Researcher: Which surface does the binder cover on this DUF3022 domain-containing protein from Paraburkholderia?

Modeller: Mainly a stretch of beta sheet and the loops around it. All the structures and effects here are computed, judged from predicted interfaces rather than measured.

Researcher: The target sequence is: MSDIDLGQRVEEIEHALSNLFDSPKNPAVSSYDEESAFYIQVSWVVESHRDTTLDSRCVVTIRFTPAQIQRYAQTDTAKRLVIRERLCDKVREQVSAQQSAPSTSDDCATEFTVDDALLDVTDPPY

The starting design, a 65-residue minibinder, is: RPRYFKMFAKGPDGKLYELFFEDGNLIVVRVKSGERLIIPESEVEAYLKRYMSRRARRAIRRYLQ

Predicted complex (target, then binder):
Amino acid sequence: MSDIDLGQRVEEIEHALSNLFDSPKNPAVSSYDEESAFYIQVSWVVESHRDTTLDSRCVVTIRFTPAQIQRYAQTDTAKRLVIRERLCDKVREQVSAQQSAPSTSDDCATEFTVDDALLDVTDPPY
Amino acid sequence: RPRYFKMFAKGPDGKLYELFFEDGNLIVVRVKSGERLIIPESEVEAYLKRYMSRRARRAIRRYLQ
């Protein structure tokens, strides 16, 4: 069933993103869709407390078009790995940019939109 | 699809909230403080229309269908 296959493909992305952070950052990854777009959100702890309900978190939201997520899901295994690596690189850039930028407030939230070029993986020369 | 729903969204005050479902109720958590609001099933649509973005409302509507 295609919905089950799509779910597995999304889980691949979520797993890769969760592995970007060390365990003390307590990363969390979730996804949701809303008709016109599909979203994956990555959050992590930036300031720990003994009462973890007081932890400060940052969130990066990744926006896909429905066509992009379907295109990823239909791509072969080797190319999907490359796409996930590129996506992780982009998230890493966003995390670094947030850490370097002055923050005026409590909350840390950014969003980026996936470029079609990220999904354009050339065949190997062989 | 995940069996559970969770998202982060900005409220009309510009502050960050975590939205998820627990026992059929929408739980709205102010991320910074941890303060929780429990929205009963029957009030969810009205709450979202008044207090949350169209993105959050559409996402939750799709999840509930």
């Amino acid at each position: 069933m295609s919905d089950i296959d799509l779910g597995q493909r999304v889980e691949e992305i979520e797993h890769a993103l969760s592995n970007l952070f060390d365990s003390p950052k307590n990363p969390a990854v979730s996804s949701y869709d809303e008709e016109s777009a599909f979203y994956i959100q990555v959050s992590w702890v930036v300031e720990s407390h003994r009462d973890t309900t007081l932890d400060s978190r940052c969130v990066v939201t990744i926006r896909f078009t429905p066509a992009q997520i379907q295109r990823y899901a239909q791509t072969d295994t080797a190319k999907r790995l490359v796409i996930r690596e590129r996506l992780c690189d982009k998230v890493r850039e966003q995390v670094s940019a947030q850490q370097s930028a002055p923050s005026t407030s409590d909350d840390c939230a950014t969003e980026f939109t996936v470029d079609d070029a990220l999904l354009d993986v050339t065949d190997p020369p062989y | 699809r995940p069996r559970y729903f969770k998202m982060f969204a900005k409220g009309p005050d510009g502050k960050l909230y975590e939205l998820f479902f627990e026992d059929g109720n929408l739980i709205v958590v102010r991320v910074k403080s941890g303060e929780r609001l429990i929205i009963p099933e029957s009030e969810v649509e009205a709450y979202l229309k008044r207090y949350m973005s169209r993105r959050a409302r559409r996402a939750i509507r799709r999840y509930l269908q």

Would the M7L variant, changing the binder's first strand, hurt its grip on the target?

Modeller: The starting design has no reliable placement, so Met7 has no known partners. Yes, predicted binding weakens. The variant is just as hard to place, leaving no contacts to explain why.

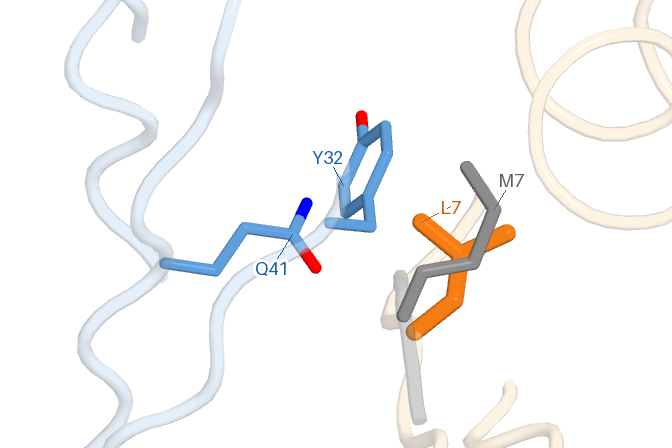
M7L is shown near target Tyr32 and Gln41, with the old side chain gray, the new one orange and target residues blue. These views use one predicted model apiece and draw its polar contacts as dashes; a bond that most other predictions lack is treated as absent in the text.

Researcher: Does R55K+R58Q, in the binder's second helix, reduce affinity?

Modeller: Neither arginine has a defined contact to start from. Yes, predicted affinity decreases. The placement remains uncertain, and the starting design stays as the current lead.

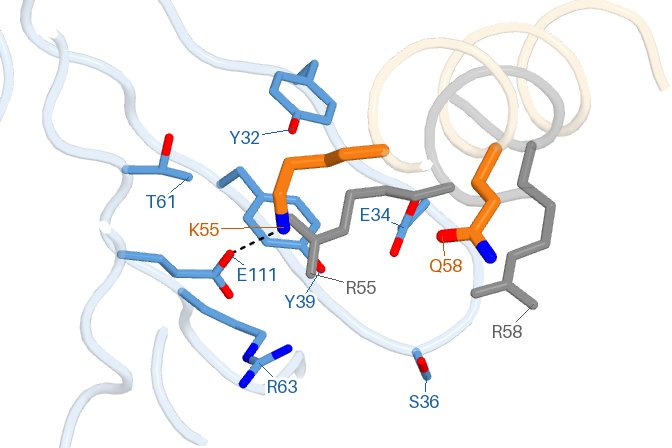
R55K+R58Q is shown near target Tyr32, Glu34, Tyr39 and Glu111.

Researcher: Might R62I, in the same helix, be expected to bind more poorly?

Modeller: Arg62 also lacks known partners. No, it should bind better, and it becomes the current lead. The binder now settles in place, with Ile62 against target Asp33, Glu34 and Glu35. Charge cannot explain preferring isoleucine beside three acids; perhaps a compact, nonpolar side chain helps seat the helix.

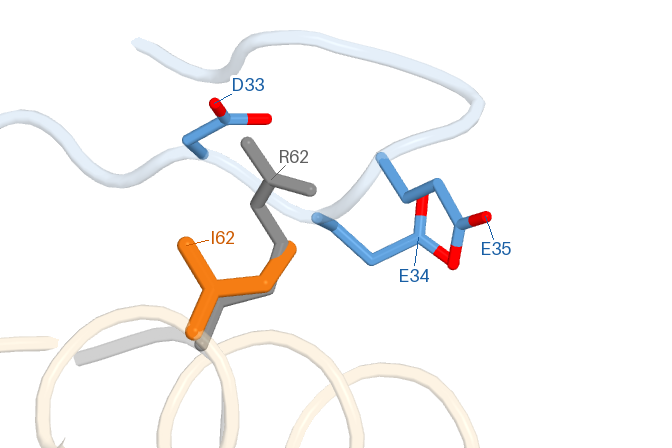
R62I is shown beside target Asp33, Glu34 and Glu35.

Researcher: What does R55K alone do to the strength of the complex?

Modeller: Binder Arg55 lies against target Tyr32, Glu34 and Tyr39, hydrogen-bonds to Tyr39 and forms a salt bridge with Glu111. The modelled complex weakens greatly and loses its defined arrangement. Lysine keeps the charge, so arginine's longer reach and flat, multiply hydrogen-bonding tip probably matter.

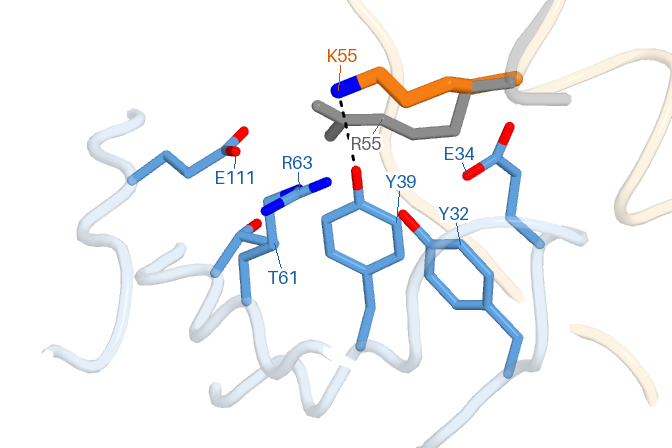
R55K is shown among target Tyr32, Glu34, Tyr39 and Glu111.

Researcher: M7L+I62K: keep or toss, binding-wise?

Modeller: Binder Met7 rests on target Tyr32, and Ile62 on target residues 33 to 35. Toss; predicted binding is far worse, with no dependable placement. Lysine restores a long, charged side chain where removing one helps, but M7L is also suspect.

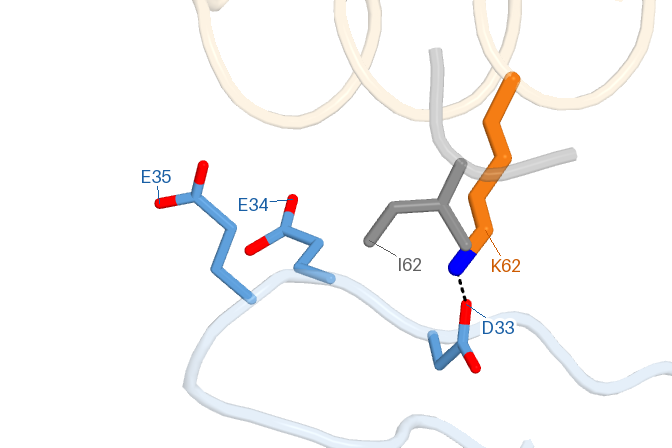
I62K is shown beside target Asp33, Glu34 and Glu35.

Researcher: Would K32R+R58K be a step backward?

Modeller: Lys32, in a binder loop, grazes target residues 104 to 107, while binder Arg58 forms a salt bridge with target Glu34. Yes, a large one in the predictions, and the binder no longer settles. Both charges survive, which suggests shape matters at one position or both.

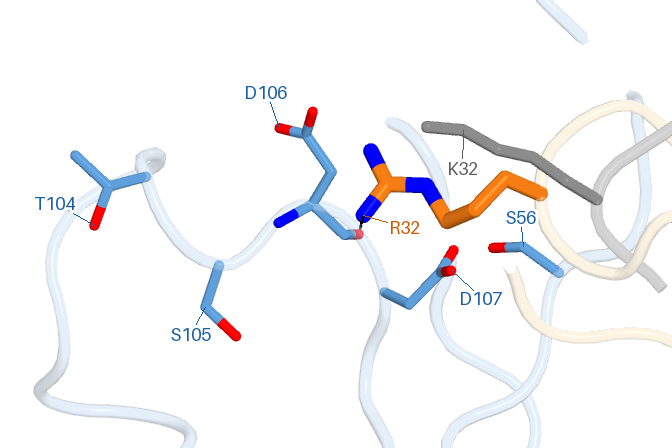
K32R is shown near target Ser105, Asp106 and Asp107.

Researcher: Would A59D hurt the binder's grip?

Modeller: Binder Ala59 sits against target Tyr32. Yes, predicted binding weakens sharply, and the docking becomes uncertain. Aspartate probably crowds a spot suited to a methyl group, while bringing negative charge toward an acidic patch.

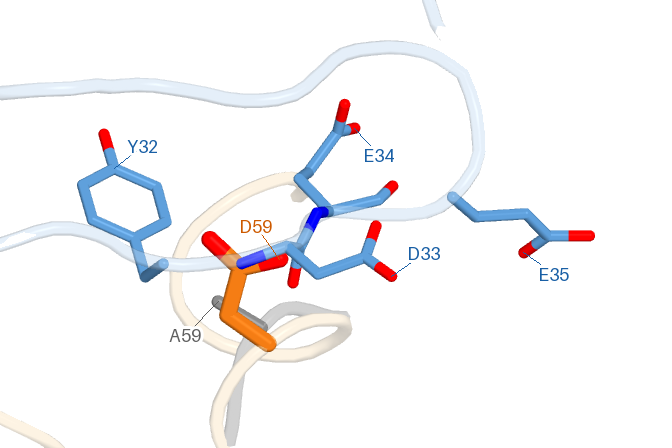
A59D is shown near target Tyr32, Asp33, Glu34 and Glu35.

Researcher: Does L16F+K32R reduce affinity?

Modeller: Leu16, in the binder's second strand, touches target Val59, Asp107 and Ala109, with a backbone hydrogen bond to Asp107. Lys32 only brushes the target. Yes, computed affinity decreases, without a trustworthy placement. The ring may fit less well than leucine, though K32R could be responsible.

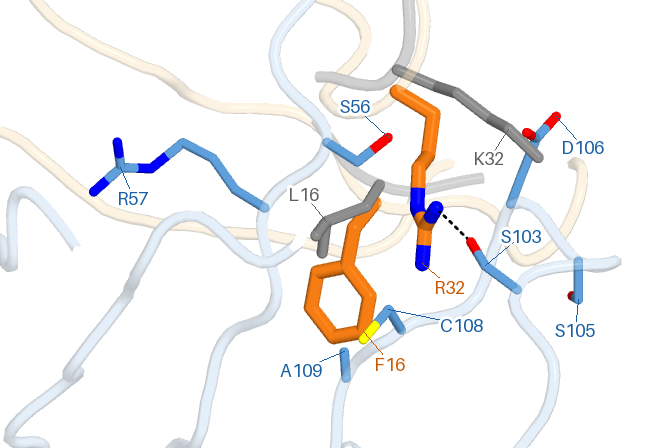
L16F+K32R is shown near target Arg57, Asp106 and Ala109.

Researcher: Might K32R+R58E be expected to bind more poorly?

Modeller: Again the binder has Lys32 at the fringe and Arg58 paired with target Glu34. Yes, much poorer binding is expected, with no clear arrangement. Glutamate would turn that attraction into repulsion, but K32R again clouds the cause.

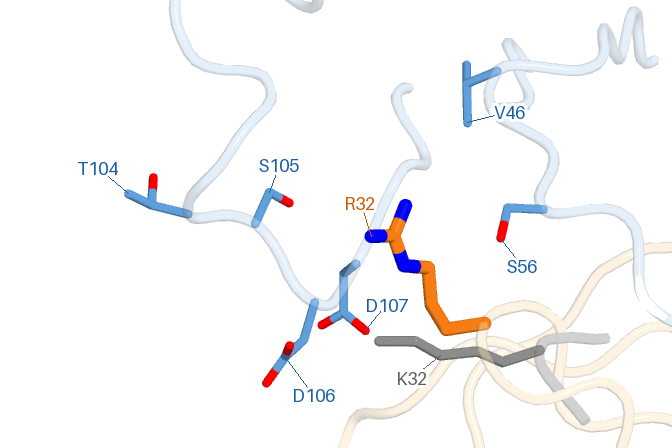
K32R is shown near target Ser56, Ser105 and Asp107.

Researcher: What does M7V+I62K do to the strength of the complex?

Modeller: Binder Met7 contacts target Tyr32, and Ile62 the acidic run beside it. The predicted complex is far weaker and poorly defined. Valine may be too short to reach the tyrosine, although I62K, shared with the M7L pairing, could account for both losses.

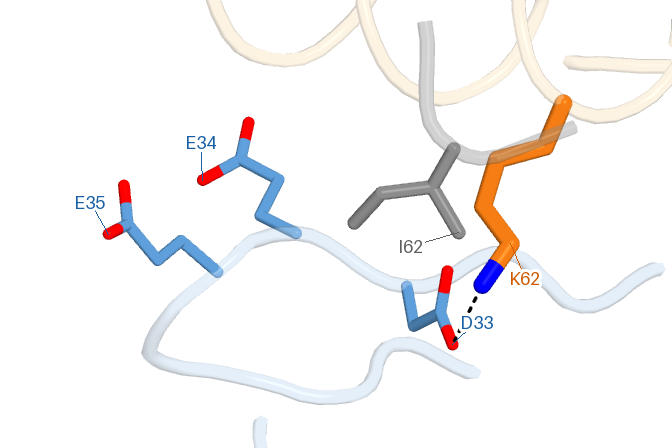
I62K is shown near target Asp33, Glu34 and Glu35.

Researcher: F8W+M52F: keep or toss?

Modeller: Binder Phe8 touches target Gln41, Ser43, Arg57 and Val59, with a backbone hydrogen bond to Gln41. Binder Met52 has no lasting contact. Keep; predicted binding improves greatly, making this the current lead. Trp8 gives up Arg57 but retains the rest and reaches target Ala28 and Ser30. Binder Val31 now meets target Arg57, and Lys32 meets target Leu54, while Leu16 leaves target Ala109. The broader ring plausibly covers the sheet better, though Phe52, still off the interface, could help through the binder's fold.

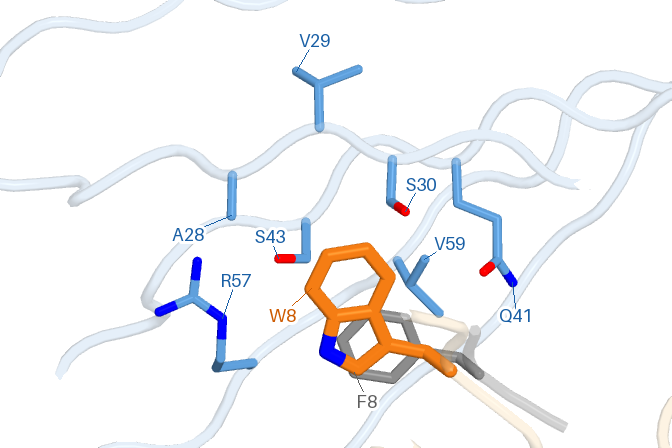
F8W is shown against target Ala28, Ser30, Gln41, Ser43 and Val59.

Researcher: Would K6E+K15E be a step backward?

Modeller: Binder Lys6 touches target Ser30 and makes a backbone hydrogen bond with it; binder Lys15 skims target Asp107. Yes, modelled binding worsens drastically, and the placement is lost. Two reversed charges probably make the binder a poor match for this largely acidic surface.

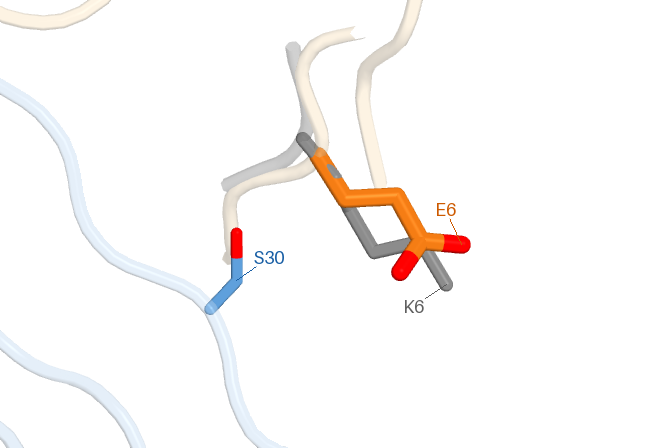
K6E is shown beside target Ser30.

Researcher: Would K10E+S33G hurt the binder's grip?

Modeller: Binder Lys10 just reaches target Ala109, and binder Ser33 has no consistent partner. No, the predicted grip improves, and both replacements join the current lead. Glu10 makes no steady contact, and Gly33 lightly touches target Thr53. Glycine may let the loop bend more easily, but these contacts explain little.

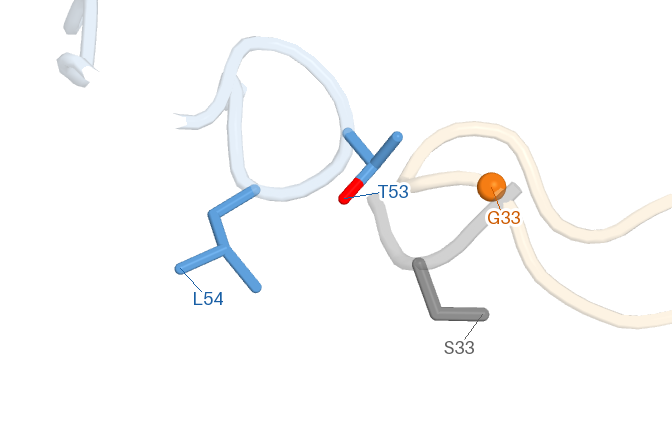
S33G is shown near target Thr53 and Leu54.

Researcher: Does K32A+R55F reduce affinity?

Modeller: Binder Lys32 now lies along target Leu54 and Asp55 and hydrogen-bonds to the backbone of Ser105. Binder Arg55 still links target Tyr39 and Glu111. Yes, predicted affinity falls steeply, and no placement is convincing. Neither new side chain can make those polar bonds, and the loss with R55K suggests that removing arginine could suffice.

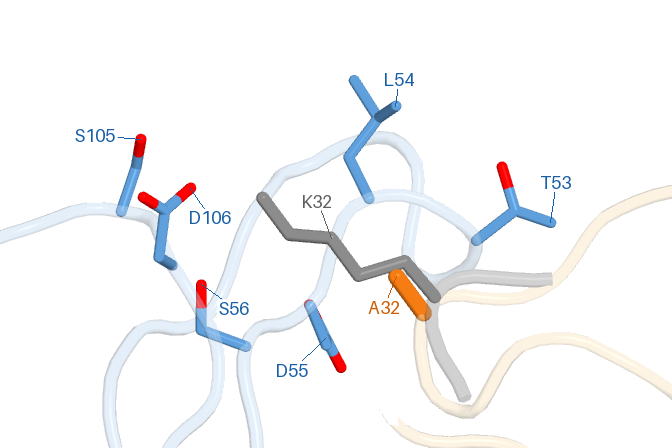
K32A is shown near target Leu54, Asp55 and Ser105.

Researcher: Might K6H+R58N be expected to bind more poorly?

Modeller: Binder Lys6 engages target Ser30, and Arg58 has its salt bridge to target Glu34. No, it should bind better, and it becomes the current lead. His6 hydrogen-bonds to Ser30 and Asn58 to Glu34, so positive charge seems dispensable at both positions. Binder Val31 gains target Asp107, while Leu16 loses its backbone bond there, Phe5 leaves target Tyr32, and Trp8 leaves Ser30. Shorter polar groups may fit better, but neither replacement can be credited alone.

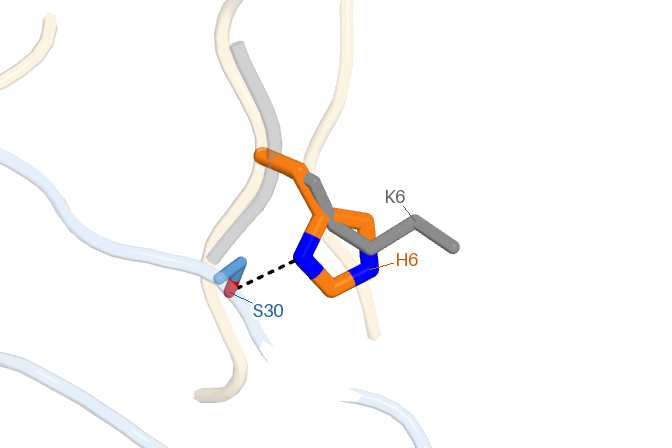
K6H is shown beside target Ser30.

Researcher: What does L16K+R61F do to the strength of the complex?

Modeller: Binder Leu16 rests on target Val59 and Asp107, and Arg61 forms a salt bridge with target Glu35. The computed complex weakens greatly, with no settled arrangement. Putting charge against a valine and removing an ion pair could each be costly.

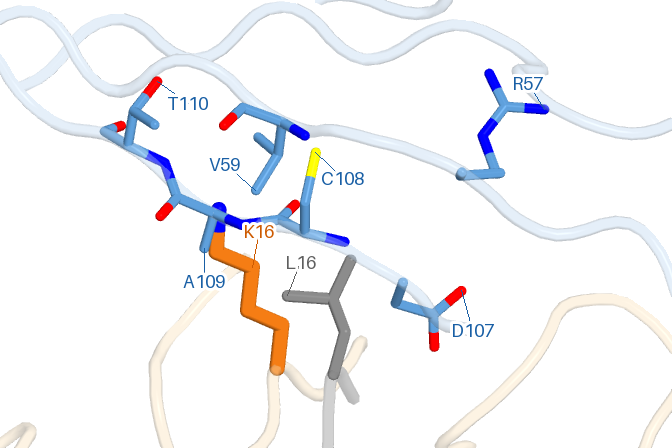
L16K is shown near target Val59, Asp107 and Ala109.

Researcher: W8F+G34S: keep or toss?

Modeller: Binder Trp8 spans target Ala28, Gln41, Ser43 and Val59, while binder Gly34 grazes target Thr53. Toss; predicted binding worsens. Phe8 loses Ala28, and binder Val31 loses target Asp107. That outcome comes despite Ser34 resting on Thr53, and binder Phe5, Leu16 and Ile62 recovering contacts with target Tyr32, Asp107 and Asp33. It supports a role for tryptophan's extra reach, though G34S may contribute.

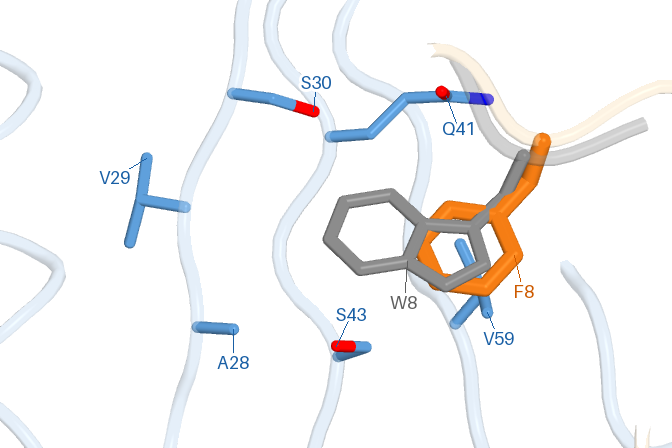
W8F is shown against target Ala28, Gln41, Ser43 and Val59.

Researcher: Would M7L+K32Y be a step backward?

Modeller: Binder Met7 leans on target Tyr32, while binder Lys32 touches target Leu54 and hydrogen-bonds to its backbone. Yes, predicted binding is much worse, and the binder's position becomes unclear. Branched leucine and a rigid ring may both fit less well than the flexible chains they replace.

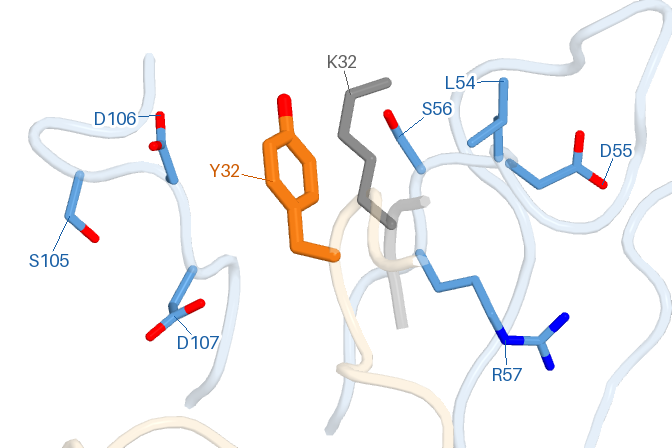
K32Y is shown near target Leu54, Asp55 and Ser105.

Researcher: Would W8R+N58S hurt the binder's grip?

Modeller: Binder Trp8 covers the sheet around target Gln41 and Val59, and Asn58 hydrogen-bonds to target Glu34. Yes, predicted binding weakens severely, and the binder docks differently. Arg8 forms a backbone-to-backbone hydrogen bond with target Val29, while Ser58 has no stable partner. Losing both the aromatic surface and the bond to Glu34 may release the original arrangement.

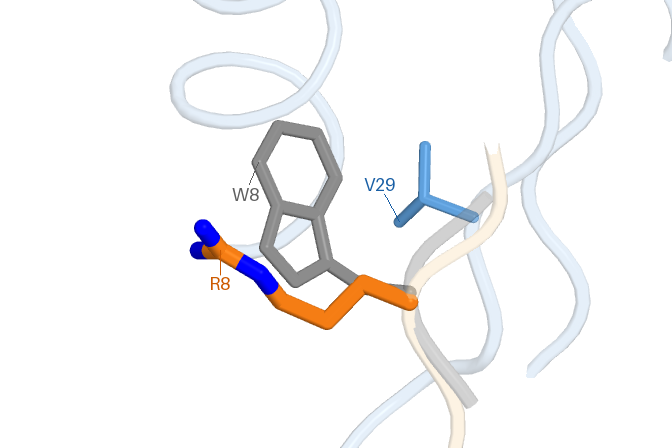
W8R is shown near target Val29.

Researcher: Which design comes out best overall?

Modeller: The one carrying K6H+F8W+K10E+S33G+M52F+R58N+R62I. It is predicted to bind far better than the start, with a confidently modelled interface.

Its sequence is: RPRYFHMWAEGPDGKLYELFFEDGNLIVVRVKGGERLIIPESEVEAYLKRYFSRRARNAIRIYLQ

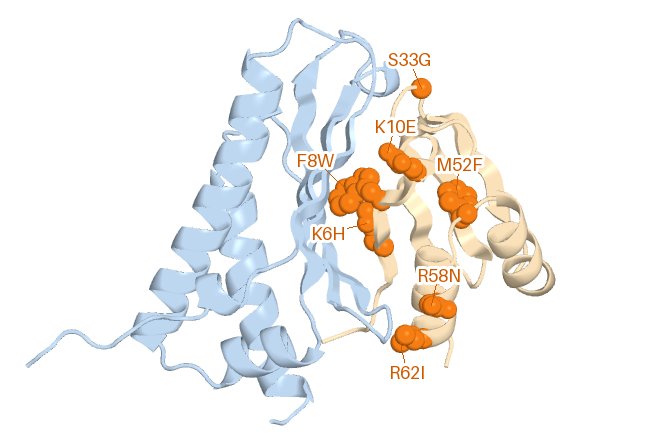
The whole final complex shows the target in pale blue, the binder in pale orange and the changed side chains as orange spheres.

Researcher: What does this target want from a binder?

Modeller: The predictions favor a broad aromatic at binder position 8, preferably tryptophan, over target Ala28, Gln41, Ser43 and Val59, with Leu16 also reaching Val59. Around target Tyr32 they favor the binder's Met7, a small Ala59, and Arg55 extending to target Tyr39 and Glu111. Single replacements give the clearest evidence for arginine at 55, alanine at 59 and isoleucine at 62.

The polar preferences are less certain, since they come from paired replacements. On the binder, they are hydrogen-bonding His6 and Asn58 for target Ser30 and Glu34, Arg61 for target Glu35, and Lys32 and Gly33 for the backbone of target Leu54 and Thr53. Binder Arg1 and Lys15 add modelled salt bridges to target Glu11 and Asp106.

The predictions discourage charged side chains at binder positions 8, 16, 59 and 62, and acids facing the target's acidic patches. They also warn against treating lysine and arginine as interchangeable, especially at binder position 55.